# Side-chain swaps in an antibody against ribosomal protein cS23

The target is small ribosomal subunit protein cS23 from Corallinoideae, a group of coralline red algae, and the binder is an antibody Fv.

Target sequence: MKKFTFKILWLENNVALAIDHVVDHGYSPLTSYFFWPRNDAWVQIKTELDSKPWISENDKIDLLNKATAIINYWQENGKEKSILKAQNKFPEFIFCGNN

Starting heavy and light variable domains: VH: QVQLVQSGAEVKKPGSSVKVSCKASGGSISDYAIGWVRQAPGQGLEWVGSVILIFDLKNYARKFQGRVTITADKSSNIAYMELTSLRFEDTAVYYCARSELDGTHLFLALGLGYAFVWGQGTTVTVSS VL: QSALTQPPSASGSPGQSVTISCTGTYNDVGPYEYVSWYQQHAGKVPKLMIFEDSKRPSGVPDRFSGSKSGNTASLTVSGLQAEDEADYYCSSWLLRASEGVFGGGTKLTVL

Co-folded model of the target and the binder:
């Protein structure tokens, strides 16, 4: 059963990531949105997760690895920032973007 | 202090286009989500789409994708909604609304979850 | 039609309490963000009455309250007054569909 998920804004010049805790009948925000490359979103996520001692080290590592994967995929798509391709690559995450 | 003032009523033929304007005062449209909601006669409210200028983000309801364009001009503080290939079913009052941005709930802002300020509405009538 | 289902009508006498429900009907879209409630008097623009499930904007009387349990949000109007007669719409964000949504609306009649 999934403990966490990402909410992702898939934009032309940035990708924004937020983490939610999966709760009964929905999601509860764990973080605000952090924007890459406008800021170092990976470091911001790490800092936020480190401030929450009840999050296990394994969960933290998993979330940071997923954040890396999302950011890298956004960057490698160059000028074409297809939200549909991103959704297919990461079907477990929640996306919003230009449509 | 904050107002949204919309352009006047329009009568259009089927197949044509309409562009409704929404001028904001008392605050910059770039600090908010600006969205459009329509209401057909005797019917409920229906979200059309929204824009968040600072993220260059435009999101439209699937029902209107391909026919609607929402734009905004930061310098004049005016947002626009253009609807093309008009049908009789597009007869409605079209409202613009301004939703607060919240760093934790950006998706909800797009859906006008914090819409404290509304325009007066623009009646668009599609008639042959 | 709408992913948020409301009863088409509700009624109560002055001084009574009325609760209007808003239930998610589109299970494969995922859970909803917070729910907002809008009041619309005939011929007027919508007015935000409740946001984030239960918060009231400044100027909204505390006899208007909101709650959410499971897939159902509720707007309760206590101490019902004649001016409460209006259409009420819930709204939210459909996470999987990536779009805003309004419920079908509930016409509240004060008897």
């Amino acid at each position: 059963m999934k403990k966490f998920t990402f909410k992702i804004l898939w934009l032309e010049n940035n990708v924004a990531l937020a983490i939610d805790h999966v709760v009964d009948h929905g999601y509860s925000p764990l973080t605000s949105y952090f924007f890459w490359p406008r800021n170092d979103a990976w470091v911001q996520i790490k800092t936020e997760l480190d401030s929450k001692p009840w999050i296990s080290e394994n969960d933290k590592i998993d979330l940071l690895n997923k954040a890396t994967a999302i950011i890298n995929y956004w960057q490698e798509n160059g000028k074409e920032k297809s939200i549909l391709k991103a959704q297919n690559k990461f079907p477990e995450f929640i996306f919003c973007g230009n449509n | 202090q904050v107002q949204l003032v919309q352009s006047g009523a329009e009568v259009k033929k089927p197949g044509s286009s309409v562009k409704v304007s929404c001028k904001a005062s008392g605050g910059s449209i770039s600090d908010y989500a600006i969205g459009w909601v329509r209401q057909a006669p005797g019917q409920g409210l229906e979200w059309v789409g929204s824009v968040i200028l600072i993220f260059d983000l435009k999101n439209y309801a699937r029902k209107f994708q391909g026919r609607v364009t929402i734009t905004a001009d930061k310098s004049s503080n005016i947002a626009y909604m253009e609807l093309t290939s008009l049908r009789f079913e597009d007869t409605a009052v079209y409202y613009c609304a301004r939703s607060e941005l919240d760093g934790t709930h950006l998706f909800l802002a797009l859906g006008l979850g914090y819409a404290f300020v509304w325009g007066q509405g623009t009646t668009v009538t599609v008639s042959s | 039609q709408s992913a948020l289902t409301q009863p088409p009508s509700a009624s109560g006498s002055p001084g009574q309490s009325v609760t209007i429900s808003c239930t998610g009907t589109y299970n494969d879209v995922g859970p909803y963000e917070y729910v907002s409630w809008y009041q619309q008097h005939a011929g007027k623009v919508p007015k935000l009455m409740i946001f984030e499930d239960s918060k009231r904007p400044s100027g909204v009387p505390d006899r208007f309250s909101g709650s959410k349990s499971g897939n159902t949000a509720s707007l309760t109007v206590s101490g019902l007054q004649a001016e409460d007669e209006a259409d009420y719409y819930c709204s939210s964000w459909l996470l999987r569909a990536s779009e805003g949504v309004f419920g079908g609306g509930t016409k509240l009649t004060v008897l």

The site includes target strand residues Lys7, Leu9, Tyr27, Phe35 and Ile94 to Cys96, the Tyr33 loop, and the tail from Gly97 to Asn99. Numbering is sequential along each chain, and antibody residues are labelled heavy or light. Every structure and binding effect here is computed, and none is measured. Each mutant is compared with the incumbent, the best design so far.

## 1. Heavy 107 and light 31, 33 and 96

Heavy p.Phe107Tyr alters a ring lying against target Lys7, Leu9, Tyr33 and Cys96. Light p.Glu33Asp shortens the salt-bridge partner of Lys7, while light p.Pro31Leu and p.Arg96Lys change marginal contacts. Of the two designs, the incumbent is predicted to bind far better. The mutant has no reliable pose. A hydroxyl may suit this largely nonpolar patch poorly, but no swap is isolated.

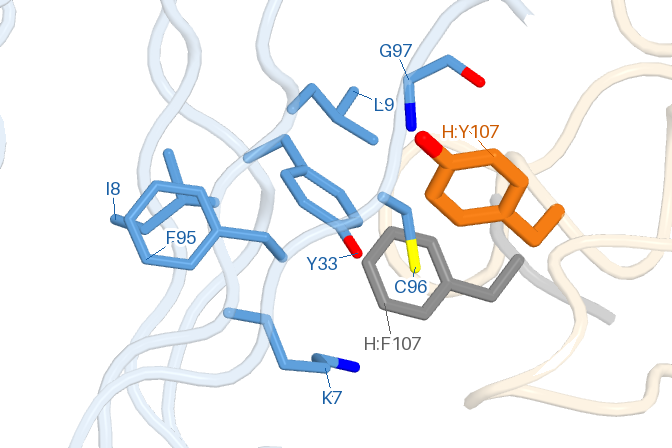
Heavy p.Phe107Tyr near target Lys7, Leu9, Tyr33 and Cys96, with the old side chain gray, the new one orange and target residues blue. Here and below, any dashes link polar atoms that lie close in one sampled model; the text follows the consensus of the predictions, so the two can differ.

## 2. Heavy 105 and light 93

Heavy p.His105Leu and light p.Trp93Glu replace rings resting on target Pro29 and Cys96, respectively. Engineered into the incumbent, they greatly loosen predicted binding. The model cannot place the mutant confidently, perhaps because a carboxylate cannot supply tryptophan's broad nonpolar face.

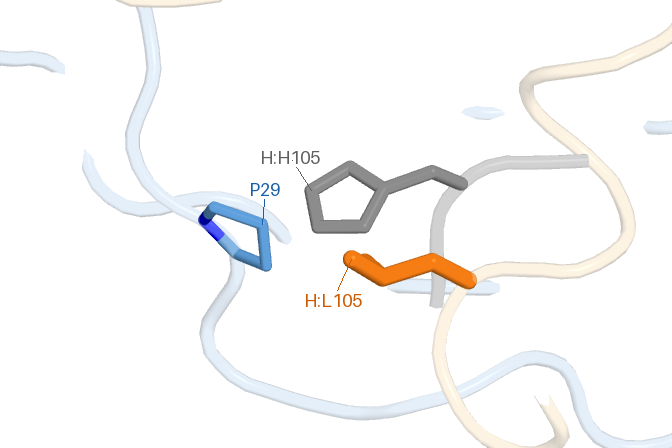
Heavy p.His105Leu beside target Pro29, overlaid on the incumbent's pose.

## 3. Heavy 56 and light 98

Heavy p.Asp56Lys reverses a negative charge near target Glu12, and light p.Ser98Asp replaces a hydrogen-bond partner of the target Phe95 backbone. The change hurts predicted binding badly. No dependable pose emerges, so any relief of repulsion cannot be separated from the effect of losing the serine.

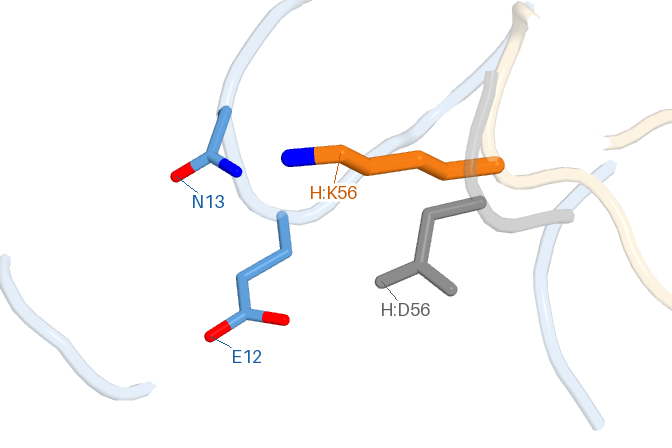
Heavy p.Asp56Lys near target Glu12 and Asn13, overlaid on the incumbent's pose.

## 4. Heavy 58 and 59

Heavy p.Lys58Arg and p.Asn59Asp alter residues hydrogen-bonded to the target's tail, the lysine to Asn98 and Asn99 and the asparagine to Gly97. When they are introduced, predicted binding declines. Heavy Arg58 keeps only the Asn98 bond, and heavy Tyr60 and Gln65 also lose their bonds to Asn99. Aspartate cannot donate a hydrogen bond as asparagine does, which may explain the lost Gly97 link.

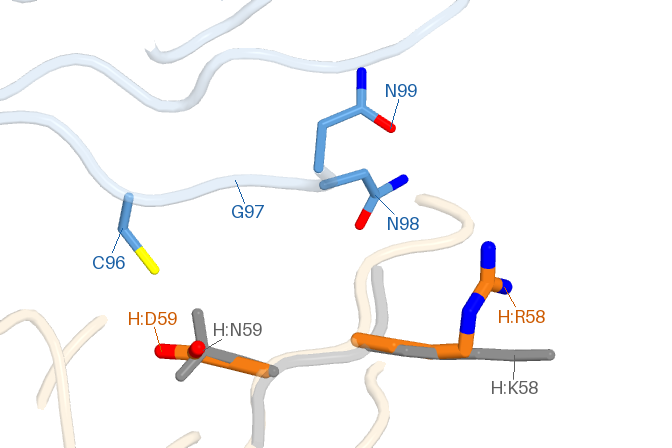
Heavy p.Lys58Arg and p.Asn59Asp beside target Cys96 to Asn99.

## 5. Heavy 57 and light 31 and 96

Heavy p.Leu57Ile reshapes a side chain touching target Leu11, Gly97 and Asn98. Light p.Pro31Ala and p.Arg96Leu replace residues grazing His25 and the Tyr27–Ile94 surface, respectively. This mutant falls far below the incumbent in predicted binding. The isoleucine reaches only Leu11, and both light positions lose touch. Branching nearer the backbone may fit the tail poorly.

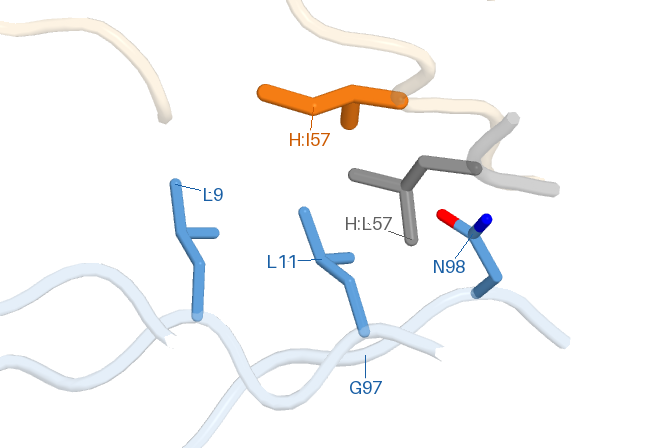
Heavy p.Leu57Ile with target Leu9, Leu11, Gly97 and Asn98.

## 6. Heavy 56 and 103

Heavy p.Asp56Arg reverses the charge near target Glu12, while heavy p.Gly103Tyr adds a ring where the backbone pairs with target Tyr33. The pair is predicted to strengthen binding, and the mutant becomes the incumbent. Both positions keep their backbone hydrogen bonds, and the tyrosine now lies against Phe35. Aromatic packing and relieved repulsion are both plausible causes, although the arginine forms no salt bridge.

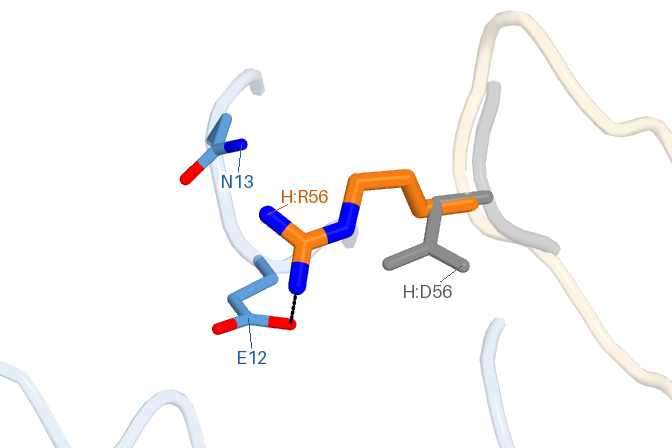
Heavy p.Asp56Arg near target Glu12 and Asn13.

## 7. Light 26 and 98

Light p.Tyr26Trp replaces a residue that touches target His25 and bonds to its backbone. Light p.Ser98Asp again removes the hydroxyl bonded to Phe95. Between mutant and incumbent, the better predicted binder is the incumbent. The tryptophan finds no lasting contact, and the aspartate merely rests on Cys96. These lost bonds probably outweigh new ones from heavy Asn59 and Thr104.

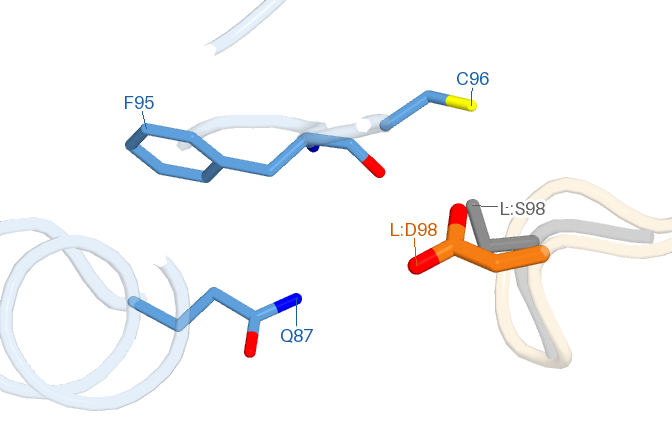
Light p.Ser98Asp with target Gln87, Phe95 and Cys96.

## 8. Heavy 106 and light 32

Heavy p.Leu106Tyr enlarges a residue nestled against target Leu9, Tyr33 and Phe35, and light p.Tyr32Gln changes one without stable contact. Together they sharply loosen predicted binding. No convincing complex forms, possibly because the nonpolar patch fits leucine's shape closely.

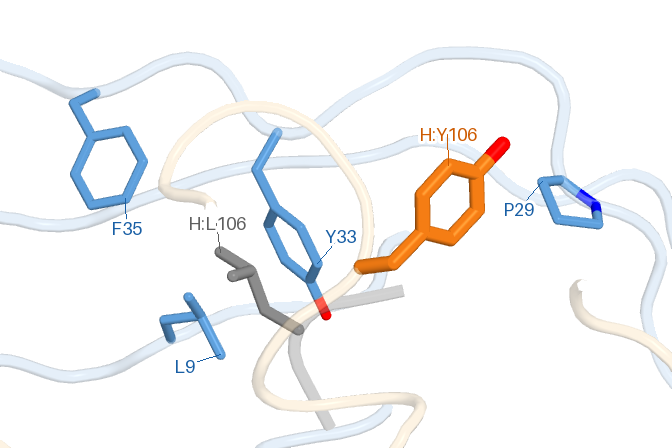
Heavy p.Leu106Tyr among target Leu9, Pro29, Tyr33 and Phe35.

## 9. Heavy 106 and light 93

Heavy p.Leu106Met puts an unbranched chain in the same patch, and light p.Trp93Lys removes the ring on target Cys96. The change severely hurts predicted binding. The pose is again uncertain. Both charged replacements for light Trp93 coincide with large losses, though neither is tested alone.

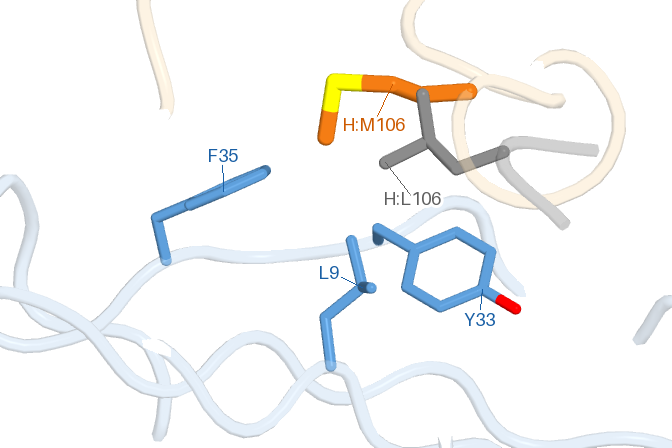
Heavy p.Leu106Met with target Leu9, Tyr33 and Phe35, overlaid on the incumbent's pose.

## 10. Heavy 108 and light 98 and 100

Light p.Ser98Glu replaces the serine bonded to target Phe95, alongside heavy p.Leu108Ala and light p.Gly100Ala at positions without lasting contact. Predicted binding holds about steady, and the incumbent stays. The glutamate reaches target Gln87, apparently trading one hydrogen bond for another, while neither alanine engages the target.

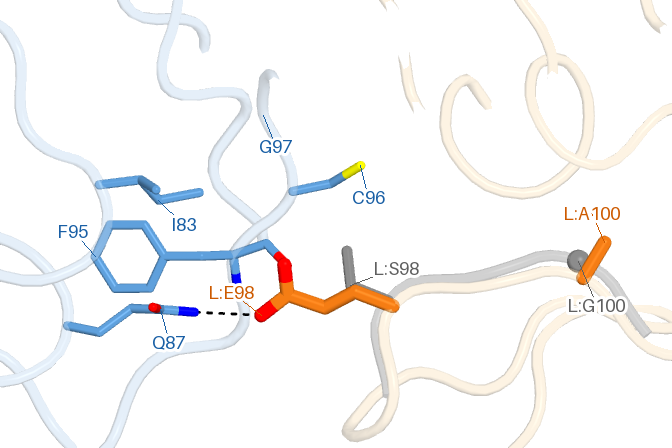
Light p.Ser98Glu and p.Gly100Ala near target Ile83, Gln87 and Phe95 to Gly97.

## 11. Heavy 57 and 104 and light 98

Heavy p.Leu57Arg puts a charge against target Leu11 and the tail, heavy p.Thr104Ser trims a residue touching Pro29 and Ser32, and light p.Ser98Tyr enlarges the partner of Phe95. This mutant is predicted to underperform the incumbent by a wide margin. It lacks a credible pose, and charge at a nonpolar contact is one possible cause.

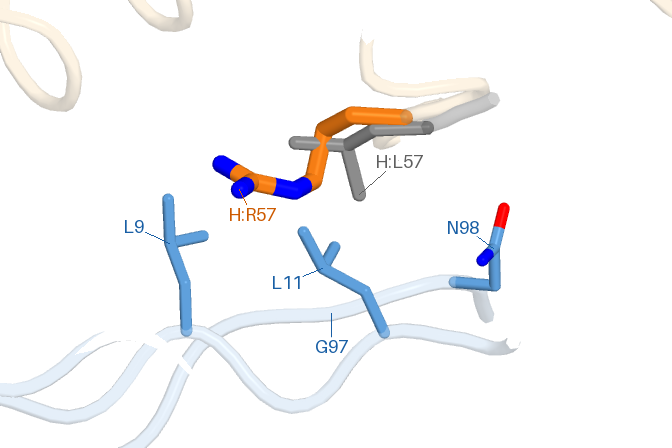
Heavy p.Leu57Arg with target Leu9, Leu11, Gly97 and Asn98, overlaid on the incumbent's pose.

## 12. Light 33, 34 and 98

Light p.Glu33Asp shortens the acid paired with target Lys7, light p.Tyr34His changes a residue out of contact, and light p.Ser98Glu revisits the Phe95 partner. The swaps are predicted to strengthen binding and are carried forward. The salt bridge survives, the histidine brushes Tyr27 and Pro29, and the glutamate bonds to Gln87 while resting on Phe95. Since glutamate also features in a neutral mutant, the gain may depend on its companions.

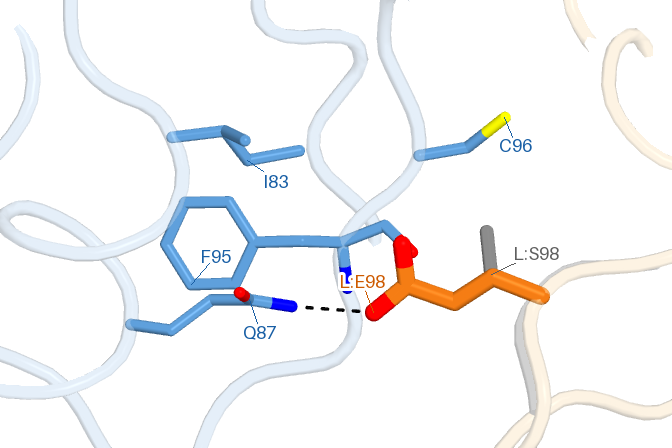
Light p.Ser98Glu with target Ile83, Gln87, Phe95 and Cys96.

## 13. Heavy 56, 57 and 110 and light 31

Heavy p.Arg56Leu and p.Leu57Tyr alter neighbours that contact target Asn98. Heavy p.Leu110Pro replaces a residue skimming Cys96, and light p.Pro31Asp one lying on Tyr27. Of the two designs, the incumbent is by far the better predicted binder. The mutant cannot be positioned reliably. Crowding at the tail or a proline-distorted loop could be responsible.

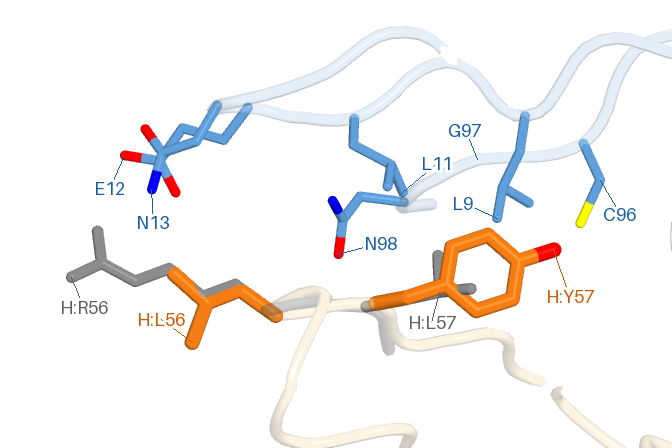
Heavy p.Leu57Tyr and p.Arg56Leu near target Leu11, Glu12, Gly97 and Asn98, overlaid on the incumbent's pose.

## 14. Heavy 108 and 115 and light 31 and 100

Light p.Pro31Ala removes the ring on target Tyr27, while heavy p.Leu108Ala, heavy p.Ala115Gly and light p.Gly100Ala change positions without stable contact. Engineered into the incumbent, they tighten predicted binding, and all are retained. None of the new residues holds a contact. Elsewhere, heavy Thr104 gains Ser32 and light Arg96 bonds to the Phe93 backbone, although heavy Phe107 loses Phe95. The benefit seems indirect, perhaps arising from loop shape.

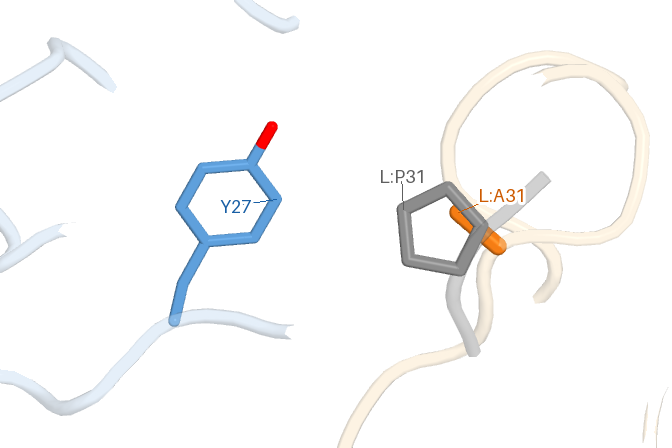
Light p.Pro31Ala beside target Tyr27.

## 15. Heavy 106 and 107 and light 98

Heavy p.Leu106Gly and p.Phe107Tyr alter the pair covering target Leu9 and Tyr33, and light p.Glu98Thr shortens the partner of Gln87. The change hurts predicted binding greatly. No trustworthy pose remains. Glycine probably leaves a gap where leucine packed, and the added hydroxyl may compound the loss.

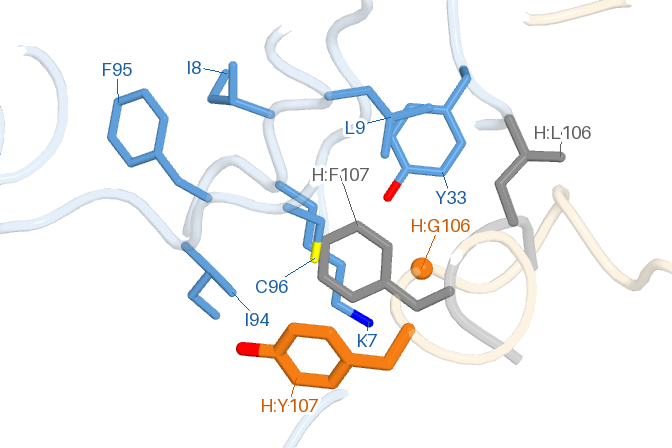
Heavy p.Phe107Tyr and p.Leu106Gly with target Lys7, Leu9, Tyr33 and Ile94 to Cys96.

## 16. Heavy 57, 106 and 107 and light 98

Heavy p.Leu57Trp, p.Leu106Met and p.Phe107Trp replace nonpolar residues spanning target Leu11, Phe35, Leu9 and Cys96. Light p.Glu98Leu removes the acid bonded to Gln87. With these swaps, predicted binding declines steeply. Heavy Trp57 spreads onto Leu9 and Cys96, and heavy Trp107 bonds to Tyr33. However, the methionine misses Phe35, the Gln87 bond disappears, and heavy Phe55, Thr104 and His105 each lose a contact. The larger rings may displace their neighbours.

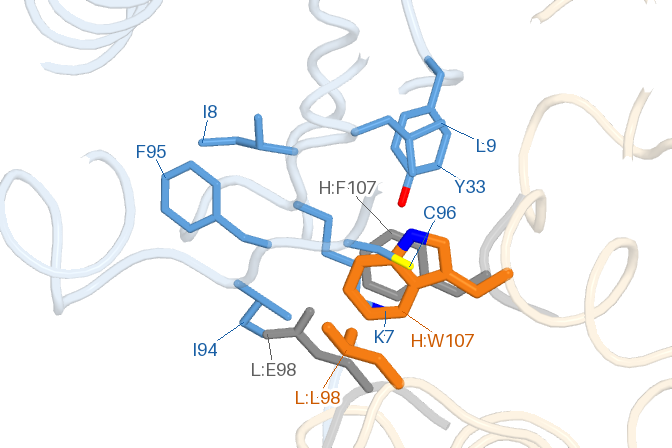
Heavy p.Phe107Trp and light p.Glu98Leu with target Lys7, Leu9, Tyr33 and Ile94 to Cys96.

## 17. Heavy 104 and 110 and light 33 and 96

Heavy p.Thr104Ser trims the residue on target Pro29 and Ser32, and heavy p.Leu110Phe enlarges one near Cys96. Light p.Asp33Ser and p.Arg96Phe replace the partners of Lys7 and Phe93. This mutant greatly underperforms the incumbent in predicted binding. Its placement is uncertain, and removing the acid facing Lys7 is one plausible contributor.

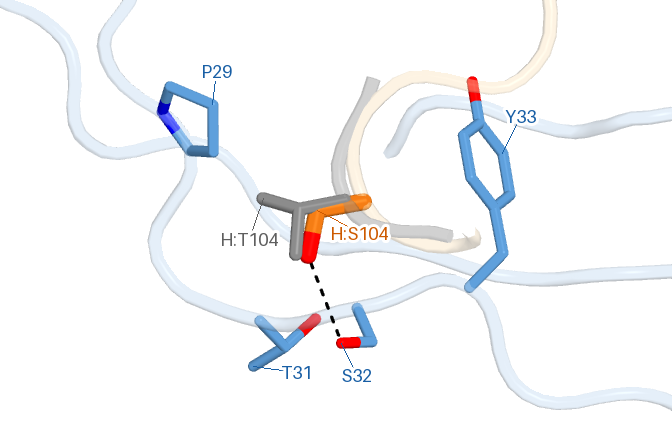
Heavy p.Thr104Ser near target Pro29, Thr31, Ser32 and Tyr33.

## 18. Heavy 103 and 115 and light 33

Heavy p.Tyr103Leu replaces the ring on target Phe35, heavy p.Gly115Ser changes a position out of contact, and light p.Asp33Tyr replaces the acid paired with Lys7. The swaps are predicted to weaken binding markedly. The leucine keeps its backbone bond but loses Phe35, and the new tyrosine makes only glancing contacts. Losing both the aromatic packing and the salt bridge is the likely cause.

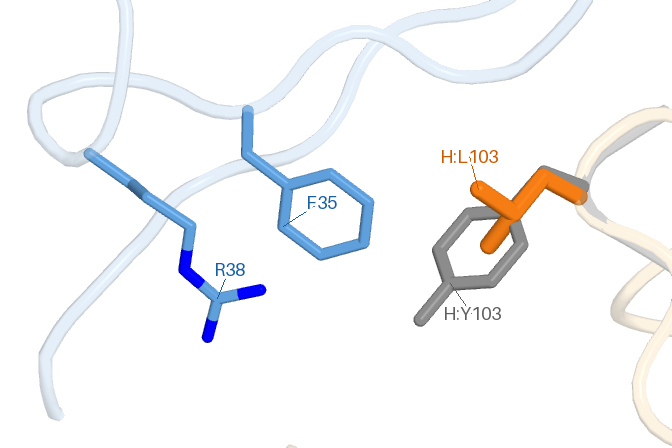
Heavy p.Tyr103Leu near target Phe35 and Arg38.

## What the target wants from a binder

The best design is mutant 14, which combines the swaps of mutants 6, 12 and 14. It has a confidently modelled interface and is predicted to bind far better than the starting antibody.

Final sequence: VH: QVQLVQSGAEVKKPGSSVKVSCKASGGSISDYAIGWVRQAPGQGLEWVGSVILIFRLKNYARKFQGRVTITADKSSNIAYMELTSLRFEDTAVYYCARSELDYTHLFAALGLGYGFVWGQGTTVTVSS VL: QSALTQPPSASGSPGQSVTISCTGTYNDVGAYDHVSWYQQHAGKVPKLMIFEDSKRPSGVPDRFSGSKSGNTASLTVSGLQAEDEADYYCSSWLLRAEEAVFGGGTKLTVL

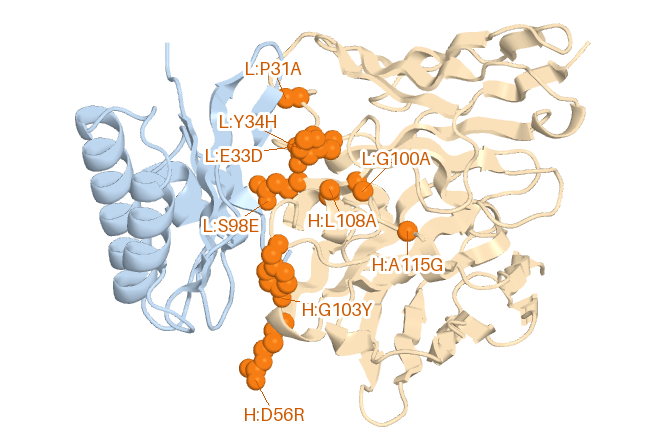
The final complex, with the target pale blue, the antibody pale orange and side chains that differ from the start as orange spheres.

The predictions favor a closely fitted nonpolar centre: heavy Leu106 and Phe107 over target Leu9 and Tyr33, heavy Leu57 against Leu11, light Trp93 on Cys96, and aromatic rings at heavy 55 and 103 against Phe35. Around it, they favor an acid at light 33 for target Lys7 and a non-acidic residue such as arginine at heavy 56 near Glu12. Heavy Lys58, Asn59, Tyr60 and Gln65 should keep their hydrogen bonds to the target's tail, and light 98 accommodates a glutamate long enough to reach Gln87.

Because every mutant combines swaps, these preferences remain inferences. The predictions argue against adding charge or bulk to the nonpolar centre, reshaping its leucines, loosening the tail's hydrogen bonds or giving up the salt bridge to Lys7.